# Substitutions in a minibinder against a bacterial RidA family protein

Target, a bacterial RidA family protein: MKLEKDTRLFGVPWEDYPYVQASRVGETLYLSGQIAHDESGEIVGIGDMAAQMRQAYRNIGRLLAEYGASFDQIVDEMTFVTDMEAALACATEVRRDAYGGDPVVTSTLLQVAGLAFPDLLVEIRCTARLA

Starting binder, 94 residues: SLEMFQEMYEFLTKAYGEIAKFSQEEMRELAEILIGVFKALEEASKEEQEAKEKAIEALREMLESGEDIDISKLQDLTILAINYARRVIKKLEQ

In silico complex, binder last:
Amino acid sequence: MKLEKDTRLFGVPWEDYPYVQASRVGETLYLSGQIAHDESGEIVGIGDMAAQMRQAYRNIGRLLAEYGASFDQIVDEMTFVTDMEAALACATEVRRDAYGGDPVVTSTLLQVAGLAFPDLLVEIRCTARLA
Amino acid sequence: SLEMFQEMYEFLTKAYGEIAKFSQEEMRELAEILIGVFKALEEASKEEQEAKEKAIEALREMLESGEDIDISKLQDLTILAINYARRVIKKLEQ
């Protein structure tokens, strides 16, 4: 049985990165972990965990929009942070804002030693169901 | 109607995908449209009514301020509208 993939945004926003931002397989949508980059690929919200989380969620929203999907279809998220205290101080409010209410998703929050770039405070990985 | 909310959803997702390229005039136009969208969403469902009211007030403040619209705030409100429109569509399809 052949695996059919509907992939999008290979090498975006950084052309030298050899992976896609999103991949649909059947009715399941896999999103690469999102960080606090803007449309030009610059890291924003430096030193500000809440600002970086909000930007990561904006980027997740863009990937969902590629498939005509919304946050209501996210079923699982993993959040990787470099500062747990900062993350716990803001995550409830930021997530409620992004989901437009209490998130109905499974969730893992982990502190890590670092992320791909030194100014990154958070990365959020989501999986969605389209049907 | 279901068709009305489906068209709204499609418009909003397309606008969100292009919003980084909007001029200030296009952002103001979207903000005006979003006020109408949230009012329609209030009529379709009473869920999250306080959040919808706050969204309308925030949009009005953006338009009345005379200052350039903050794209991040407009993005956040557009995502919210998309989320609520999807919930209405899902309910109507049941």

All structures and outcomes here are computed predictions, with no experimental confirmation.

The site combines helical target residues, including R58, G61, R62, F71, D72, A98 and Y99, with loops at E39, G68 to S70, and G100. Binder helix 1 places Y9 against the G68 loop, Y16 against target G61 and R62, and A20 against target E39.

Binder helix 4 covers the rest. Its Q75 and D76 meet target R58, the latter through a salt bridge, and its I79 and N83 rest on target F71. Binder N83 also hydrogen-bonds to the backbone of target F71 and A98. Binder L80, Y84 and R87 gather around target G100, while binder I82, R86 and K90 lie along target S70 and D72.

Each variant is built from, and compared with, the best design so far, called the reference.

## Y9->F

Binder Y9, on helix 1, lies against target G68 and A69 and hydrogen-bonds to their backbone. The predicted outcome of Y9->F is a much more stable complex, and this variant becomes the reference.

F9 keeps the packing without the hydrogen bonds. Elsewhere, binder T13 reaches target A65, binder R86 bonds to target Q73, and binder R87 meets target D72, while binder Y84 and K90 lose their packing and salt bridge, respectively. Removing the hydroxyl may let the helices settle more favorably in this background.

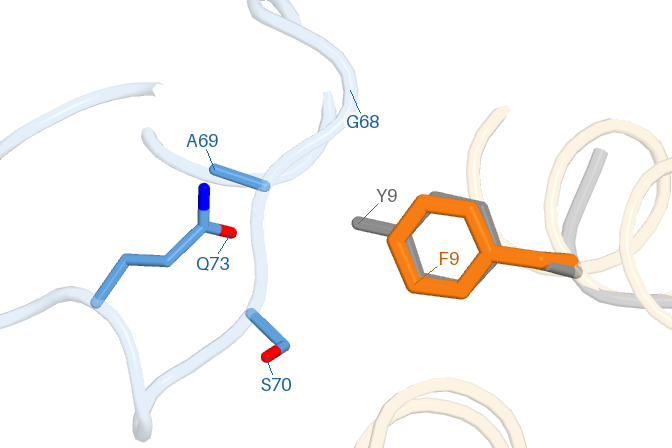
Y9->F beside target G68, A69, S70 and Q73, with the old side chain gray, the new one orange and target residues blue. Here and below, any dashes link polar atoms that lie close in one sampled model; the text follows the consensus of the predictions, so the two can differ.

## E18->K

Binder E18 sits on helix 1 without a lasting target contact, and lysine reverses its charge. The way I see it, E18->K is a non-event for predicted binding, so the reference stands.

K18 also stays clear of the target, which probably explains why either charge serves.

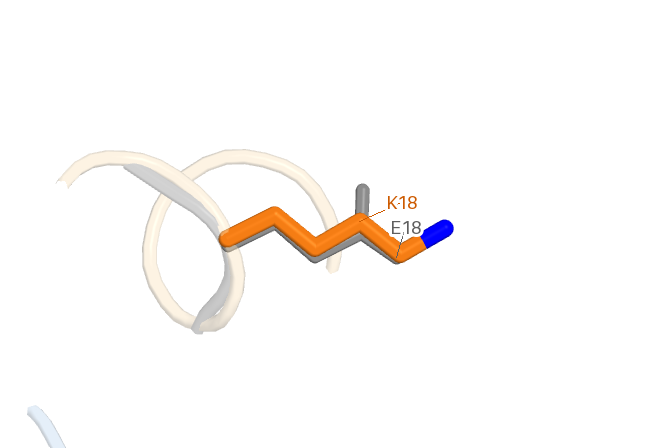
E18->K, with no target residue near enough to be drawn.

## F9->W

Binder F9 rests on target G68 and A69, and tryptophan enlarges the ring. Variant F9->W has lower predicted affinity than the reference and is set aside.

W9 shifts onto target A69 and S70 and hydrogen-bonds to S70. On helix 4, binder N83 trades target F71 for Y99, and binder R86 leaves target S70. The larger ring seems to disturb the neighboring helix at a cost its new bond does not repay.

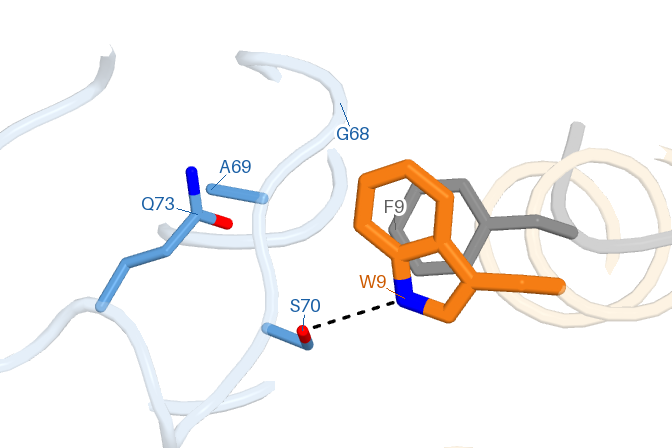
F9->W beside target G68, A69, S70 and Q73.

## S72->Y

Binder S72, on helix 4, touches only target R58. My read on S72->Y is a probable gain in predicted affinity, and it joins F9 in the reference.

Y72 keeps that contact and extends to target loop residue V44, while binder Y84 regains its packing against target G100. The aromatic ring likely covers surface that serine is too short to reach.

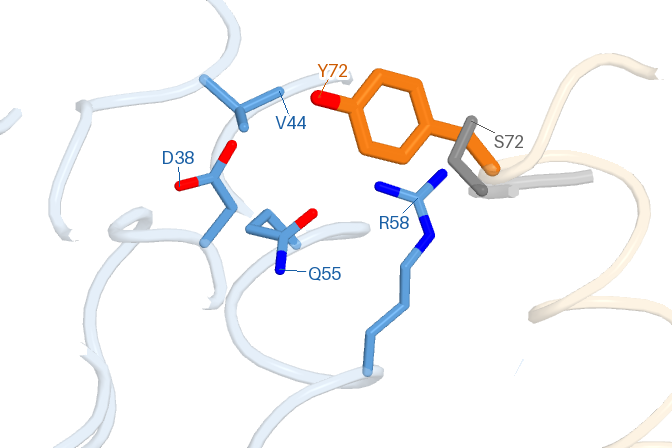
S72->Y among target D38, V44, Q55 and R58.

## I79->D

Binder I79, on helix 4, nestles against target R58 and F71. Upon I79->D, the complex is predicted to form far less readily, and I79 stays.

The variant has no reliable placement on the target, so its contacts cannot be read. Aspartate might seem a partner for target R58, but burying a carboxylate beside the F71 ring probably costs both hydration and nonpolar packing.

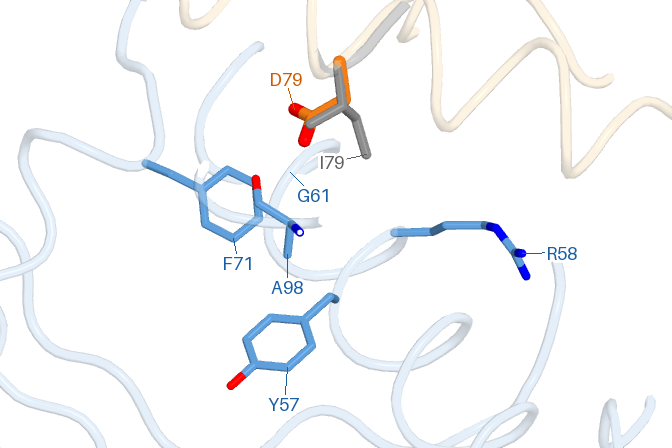
I79->D laid onto the reference pose, with target Y57, R58, G61, F71 and A98.

## R86->Y

Binder R86, on helix 4, lies along target S70 and Q73 and hydrogen-bonds to Q73. R86->Y leaves the modelled stability of the complex about unchanged, and the reference keeps arginine.

Y86 loses the hydrogen bond but covers target S70, D72 and Q73. Ring packing may be an even trade for what arginine offers here.

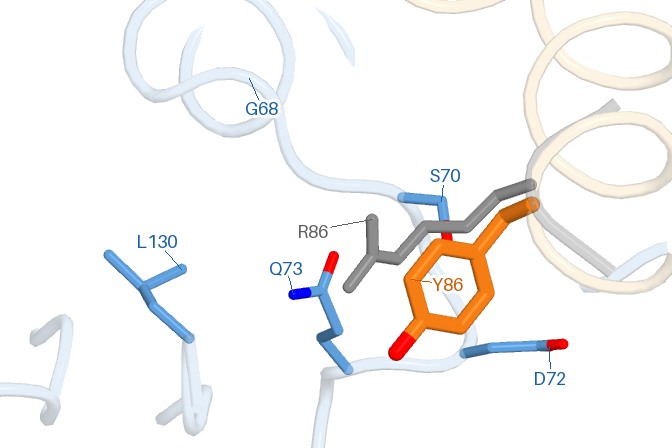
R86->Y near target G68, S70, D72, Q73 and L130.

## I79->W

This substitution keeps binder position 79 hydrophobic but puts far more bulk where isoleucine meets target R58 and F71. As I see it, I79->W is a large loss for predicted binding, and it is not kept.

No dependable bound arrangement emerges. Together with the aspartate result, this suggests a space that selects for size and shape as well as nonpolar character.

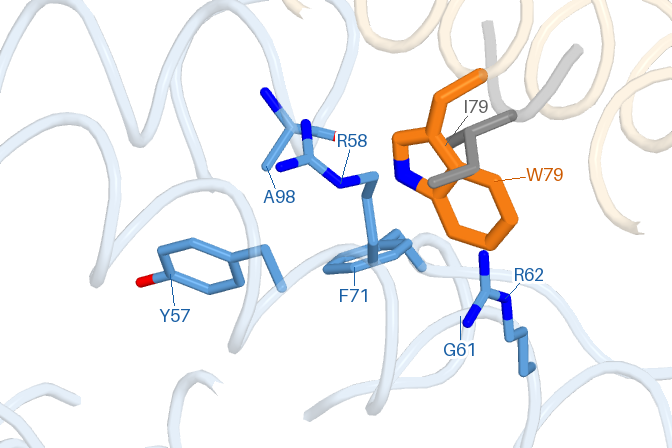
I79->W with target Y57, R58, G61, R62, F71 and A98.

## G17->Y/R86->E

Binder G17, on helix 1, hydrogen-bonds through its backbone to target R62, and binder R86 contacts target S70 and Q73. For G17->Y/R86->E, computed affinity is far below that of the reference, and neither substitution carries forward.

The binder's position becomes uncertain. Tyrosine could crowd the target helix around R62, or glutamate could be repelled by target D72, but the pair does not separate these possibilities.

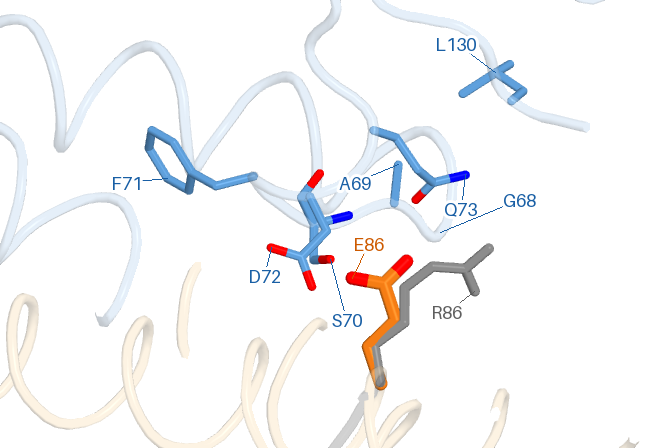
R86->E, with the double variant laid onto the reference pose, near target residues including S70, F71, D72 and Q73.

## Y84->H

Binder Y84, on helix 4, leans on target G100. My read on Y84->H is that it probably costs a great deal of predicted affinity, so tyrosine remains.

H84 makes no persistent contact, and binder R86 loses its packing with target Q73. Glycine leaves backbone exposed for a broad ring to cover, and the smaller, more polar histidine apparently does this poorly.

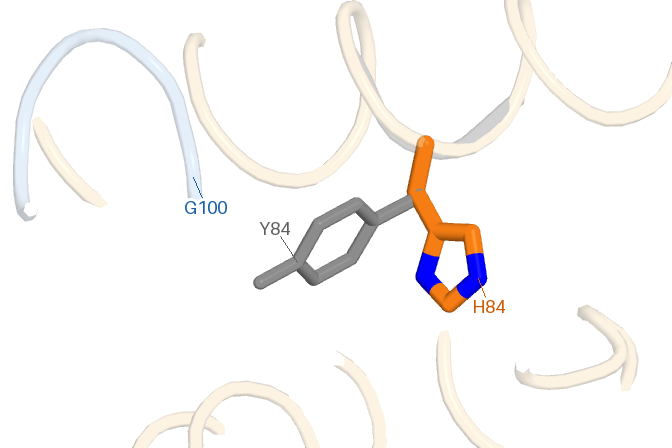
Y84->H beside target G100.

## R86->H

Histidine now replaces binder R86, which touches target S70 and bonds to target Q73. Upon R86->H, the complex is expected to form about as readily, and the reference is unchanged.

H86 sits against target A69 and S70 and hydrogen-bonds to S70. Arginine, tyrosine and histidine each find contacts on this patch, a plausible reason for their similar standing.

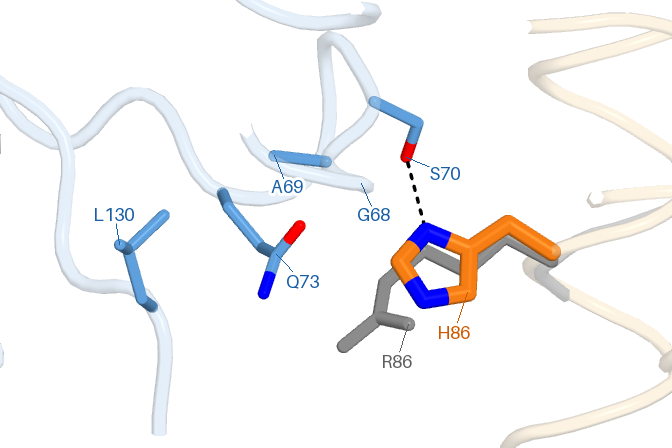
R86->H near target G68, A69, S70, Q73 and L130.

## R87->Y

Binder R87, on helix 4, packs and forms a salt bridge with target D72, and hydrogen-bonds to the backbone of target Y99 and G100. The computed outcome of R87->Y is a strongly destabilized complex, and the variant is dropped.

Y87 has no stable partner. Binder R86 and K90 pick up target D72, the latter through a salt bridge, without making up the loss. Arginine probably suits this spot because one guanidinium group can engage both a carboxylate and backbone carbonyls.

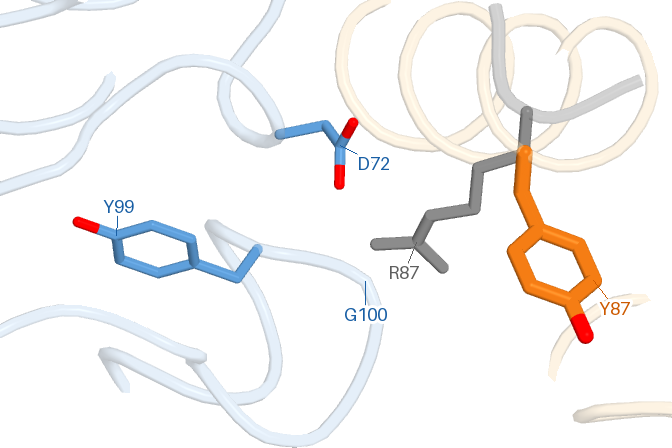
R87->Y with target D72, Y99 and G100.

## R87->I

A short, branched hydrocarbon replaces binder R87, the link to target D72, Y99 and G100. To my eye, R87->I is a large loss for modelled binding, and R87 stays.

I87 does not hold the target. Binder R86 moves from target Q73 to D72, and binder L80 settles against target G100. Neither an aromatic nor an aliphatic residue replaces arginine, which points to a need for its reach, charge and hydrogen-bond donors.

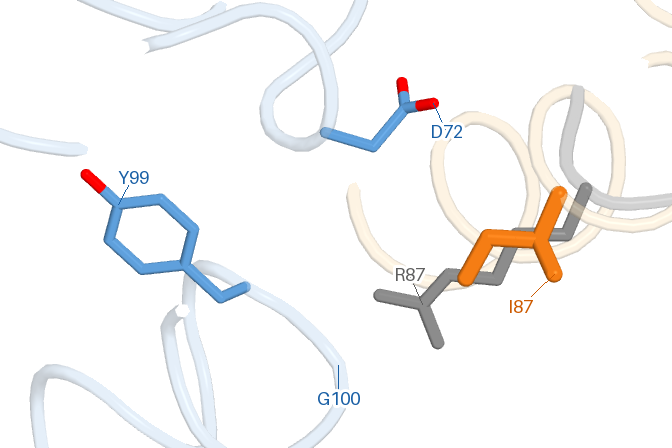
R87->I with target D72, Y99 and G100.

## G17->W/I79->Y

Large aromatics replace binder G17, whose backbone bonds to target R62, and binder I79, which rests on target R58 and F71. Variant G17->W/I79->Y has far lower predicted affinity than the reference and is set aside.

The prediction gives no trustworthy pose. Crowding at position 79 would agree with I79->W, but W17 may contribute too, and the loss cannot be assigned to either alone.

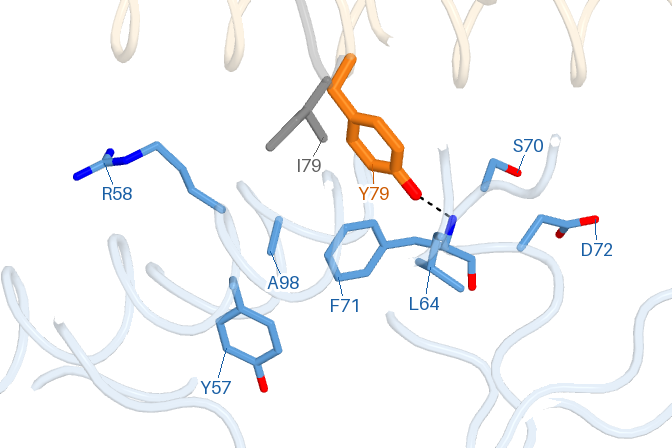
I79->Y from the double variant, among target residues including Y57, R58, L64, F71 and A98.

## Y16->A

Binder Y16, on helix 1, lies across target G61 and R62 and hydrogen-bonds to the backbone of target R58. I read Y16->A as a probable steep drop in computed affinity, and it is not adopted.

A16 only grazes target R62. New contacts from binder Y72 to target D38 and binder I79 to target G61 do not compensate. The tyrosine likely fills the hollow that glycine leaves on the target helix, although this variant cannot distinguish the ring's contribution from the hydroxyl's.

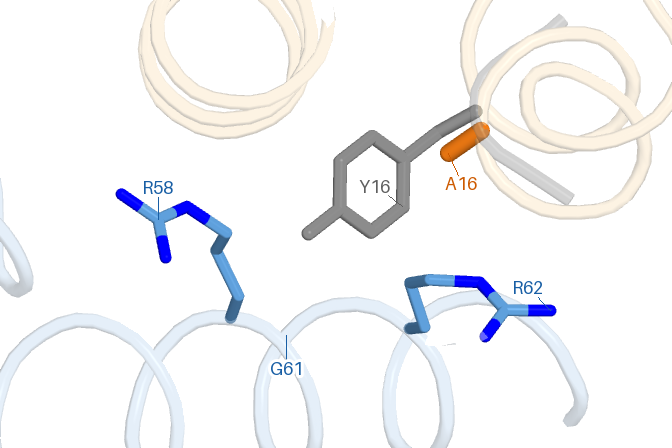
Y16->A beside target R58, G61 and R62.

## L80->E

Binder L80, on helix 4, only brushes target D97 and G100. With L80->E, the complex is predicted to form much less readily, so leucine is retained.

E80 finds no steady contact. Binder N83 loses its hydrogen bond and packing with target F71, and binder Y84 leaves target G100, although binder R86 gains a salt bridge to target D72. A negative charge near target D97 may push this part of the helix away, so even a lightly contacting position can constrain the chemistry.

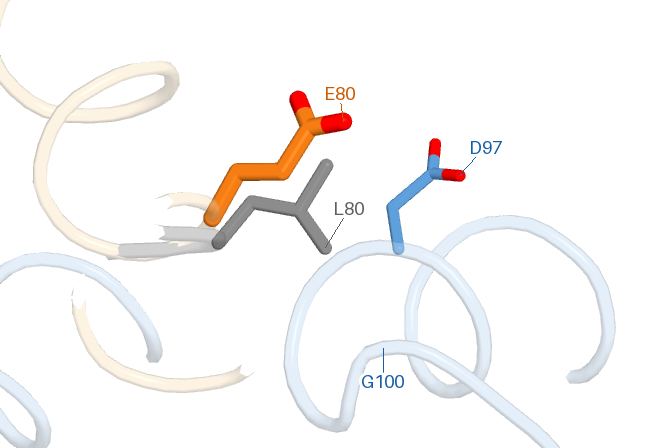
L80->E near target D97 and G100.

## F9->H

Binder F9 covers target G68 and A69, and histidine offers a smaller, polar ring. F9->H greatly destabilizes the modelled complex, and the reference stands.

H9 makes only glancing contact with target G68 and S70. Binder Y72 loses target V44, binder R87 loses its packing with target D72, and binder R86 swaps its bond to target Q73 for a salt bridge to D72. With the tryptophan result, this suggests that a six-membered ring fits the loop best.

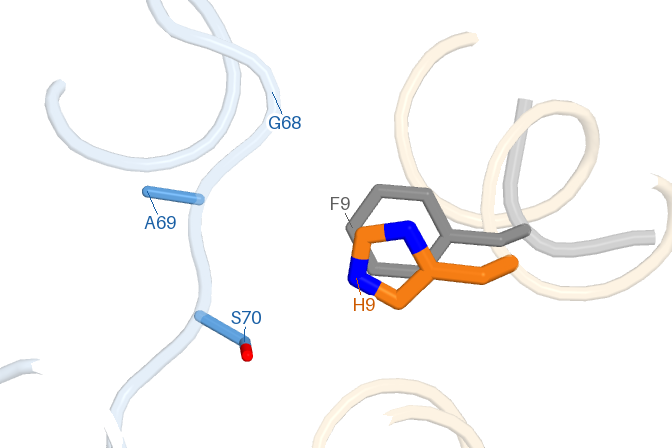
F9->H beside target G68, A69 and S70.

## F9->Y/G17->V

Binder F9, against target G68 and A69, regains its hydroxyl, while binder G17, with only a backbone bond to target R62, gains a small branched side chain. The way I see it, F9->Y/G17->V is a gain for predicted binding, and both substitutions enter the reference.

V17 keeps the backbone bond and adds packing against target R62, A65 and E66. Y9 rests on target G68 and bonds to the backbone of G68 and S70, where the starting tyrosine used G68 and A69. Binder Y72 adds a backbone hydrogen bond to target R58.

Valine plausibly fills a gap against the target helix, and the hydroxyl that seemed unfavorable at the start may sit better in this setting. Neither substitution is tested alone in this background, so the gain belongs to the pair.

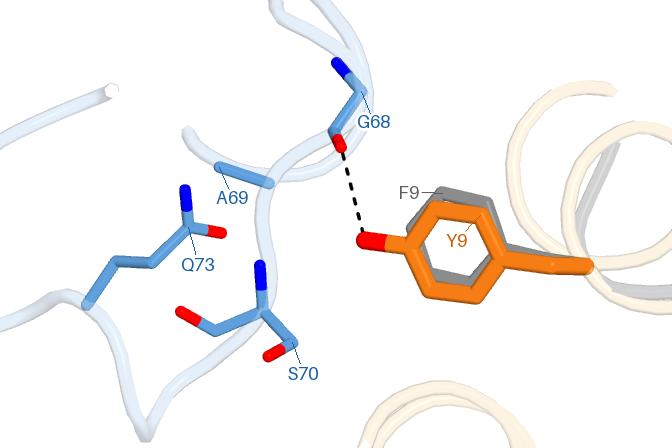
F9->Y from the double variant, beside target G68, A69, S70 and Q73.

## Y84->S

Binder Y84 still lies against target G100, and serine keeps a hydroxyl while removing the ring. Predicted affinity for Y84->S is far lower than for the reference, and Y84 stays.

S84 makes no lasting contact. Binder Y72 and R86 lose hydrogen bonds to target R58 and Q73, respectively, and binder R87 loses packing with target D72, which gains a salt bridge from binder K90. As with histidine, the likely deficit is a ring large enough to reach the target loop and steady helix 4.

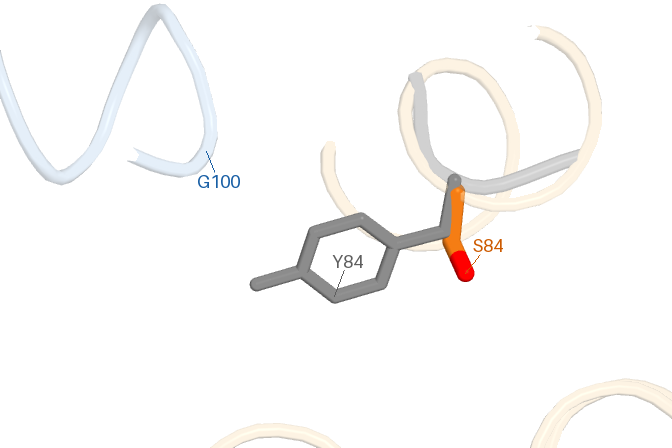
Y84->S beside target G100.

## The final design and what the target favors

The best design overall comes from variant F9->Y/G17->V: SLEMFQEMYEFLTKAYVEIAKFSQEEMRELAEILIGVFKALEEASKEEQEAKEKAIEALREMLESGEDIDIYKLQDLTILAINYARRVIKKLEQ

Because position 9 returns to tyrosine, it differs from the start only by G17->V/S72->Y. Its predicted binding is far better than the starting design's, and its interface is modelled with confidence.

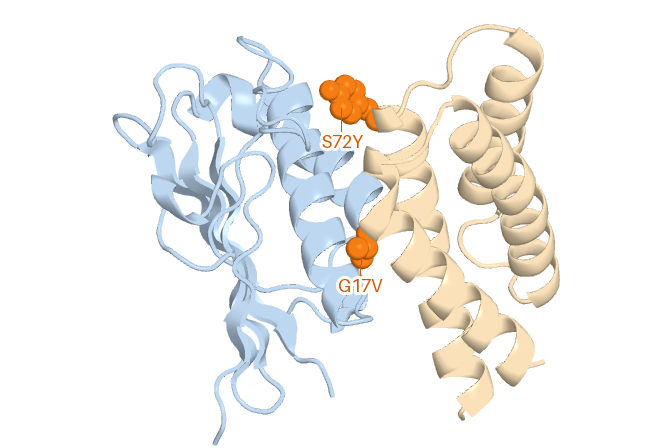
The whole final complex, with the target pale blue, the binder pale orange and side chains that differ from the start as orange spheres.

On binder helix 1, the predictions favor a six-membered aromatic ring at position 9 against the target G68 loop, with phenylalanine or tyrosine serving according to the background. They favor tyrosine at 16 over target G61 and R62. Compact valine at 17 fits against target R62, A65 and E66, though its support comes only from a paired substitution.

On binder helix 4, they favor tyrosine at 72, which in the final model spans target V44 and R58 and hydrogen-bonds to target D38. They also favor isoleucine at 79 against target R58 and F71, tyrosine at 84 on target G100, and arginine at 87 to join target D72 with the backbone of Y99 and G100. Binder D76 and N83 supply a salt bridge and hydrogen bonds to the target backbone, but neither is varied. Binder position 86 accepts arginine, tyrosine or histidine, and position 18 on helix 1 accepts either charge.

The predictions argue against acidic residues at binder positions 79 and 80, tryptophan at 9 or 79, histidine at 9, smaller side chains at 16 and 84, and uncharged replacements for R87. Large aromatics at 17 remain suspect, since they appear only in pairs that fare badly. Overall, the modelled site prefers rings laid over its exposed glycines, modest nonpolar side chains where the helices meet closely, and opposite charges facing target R58 and D72.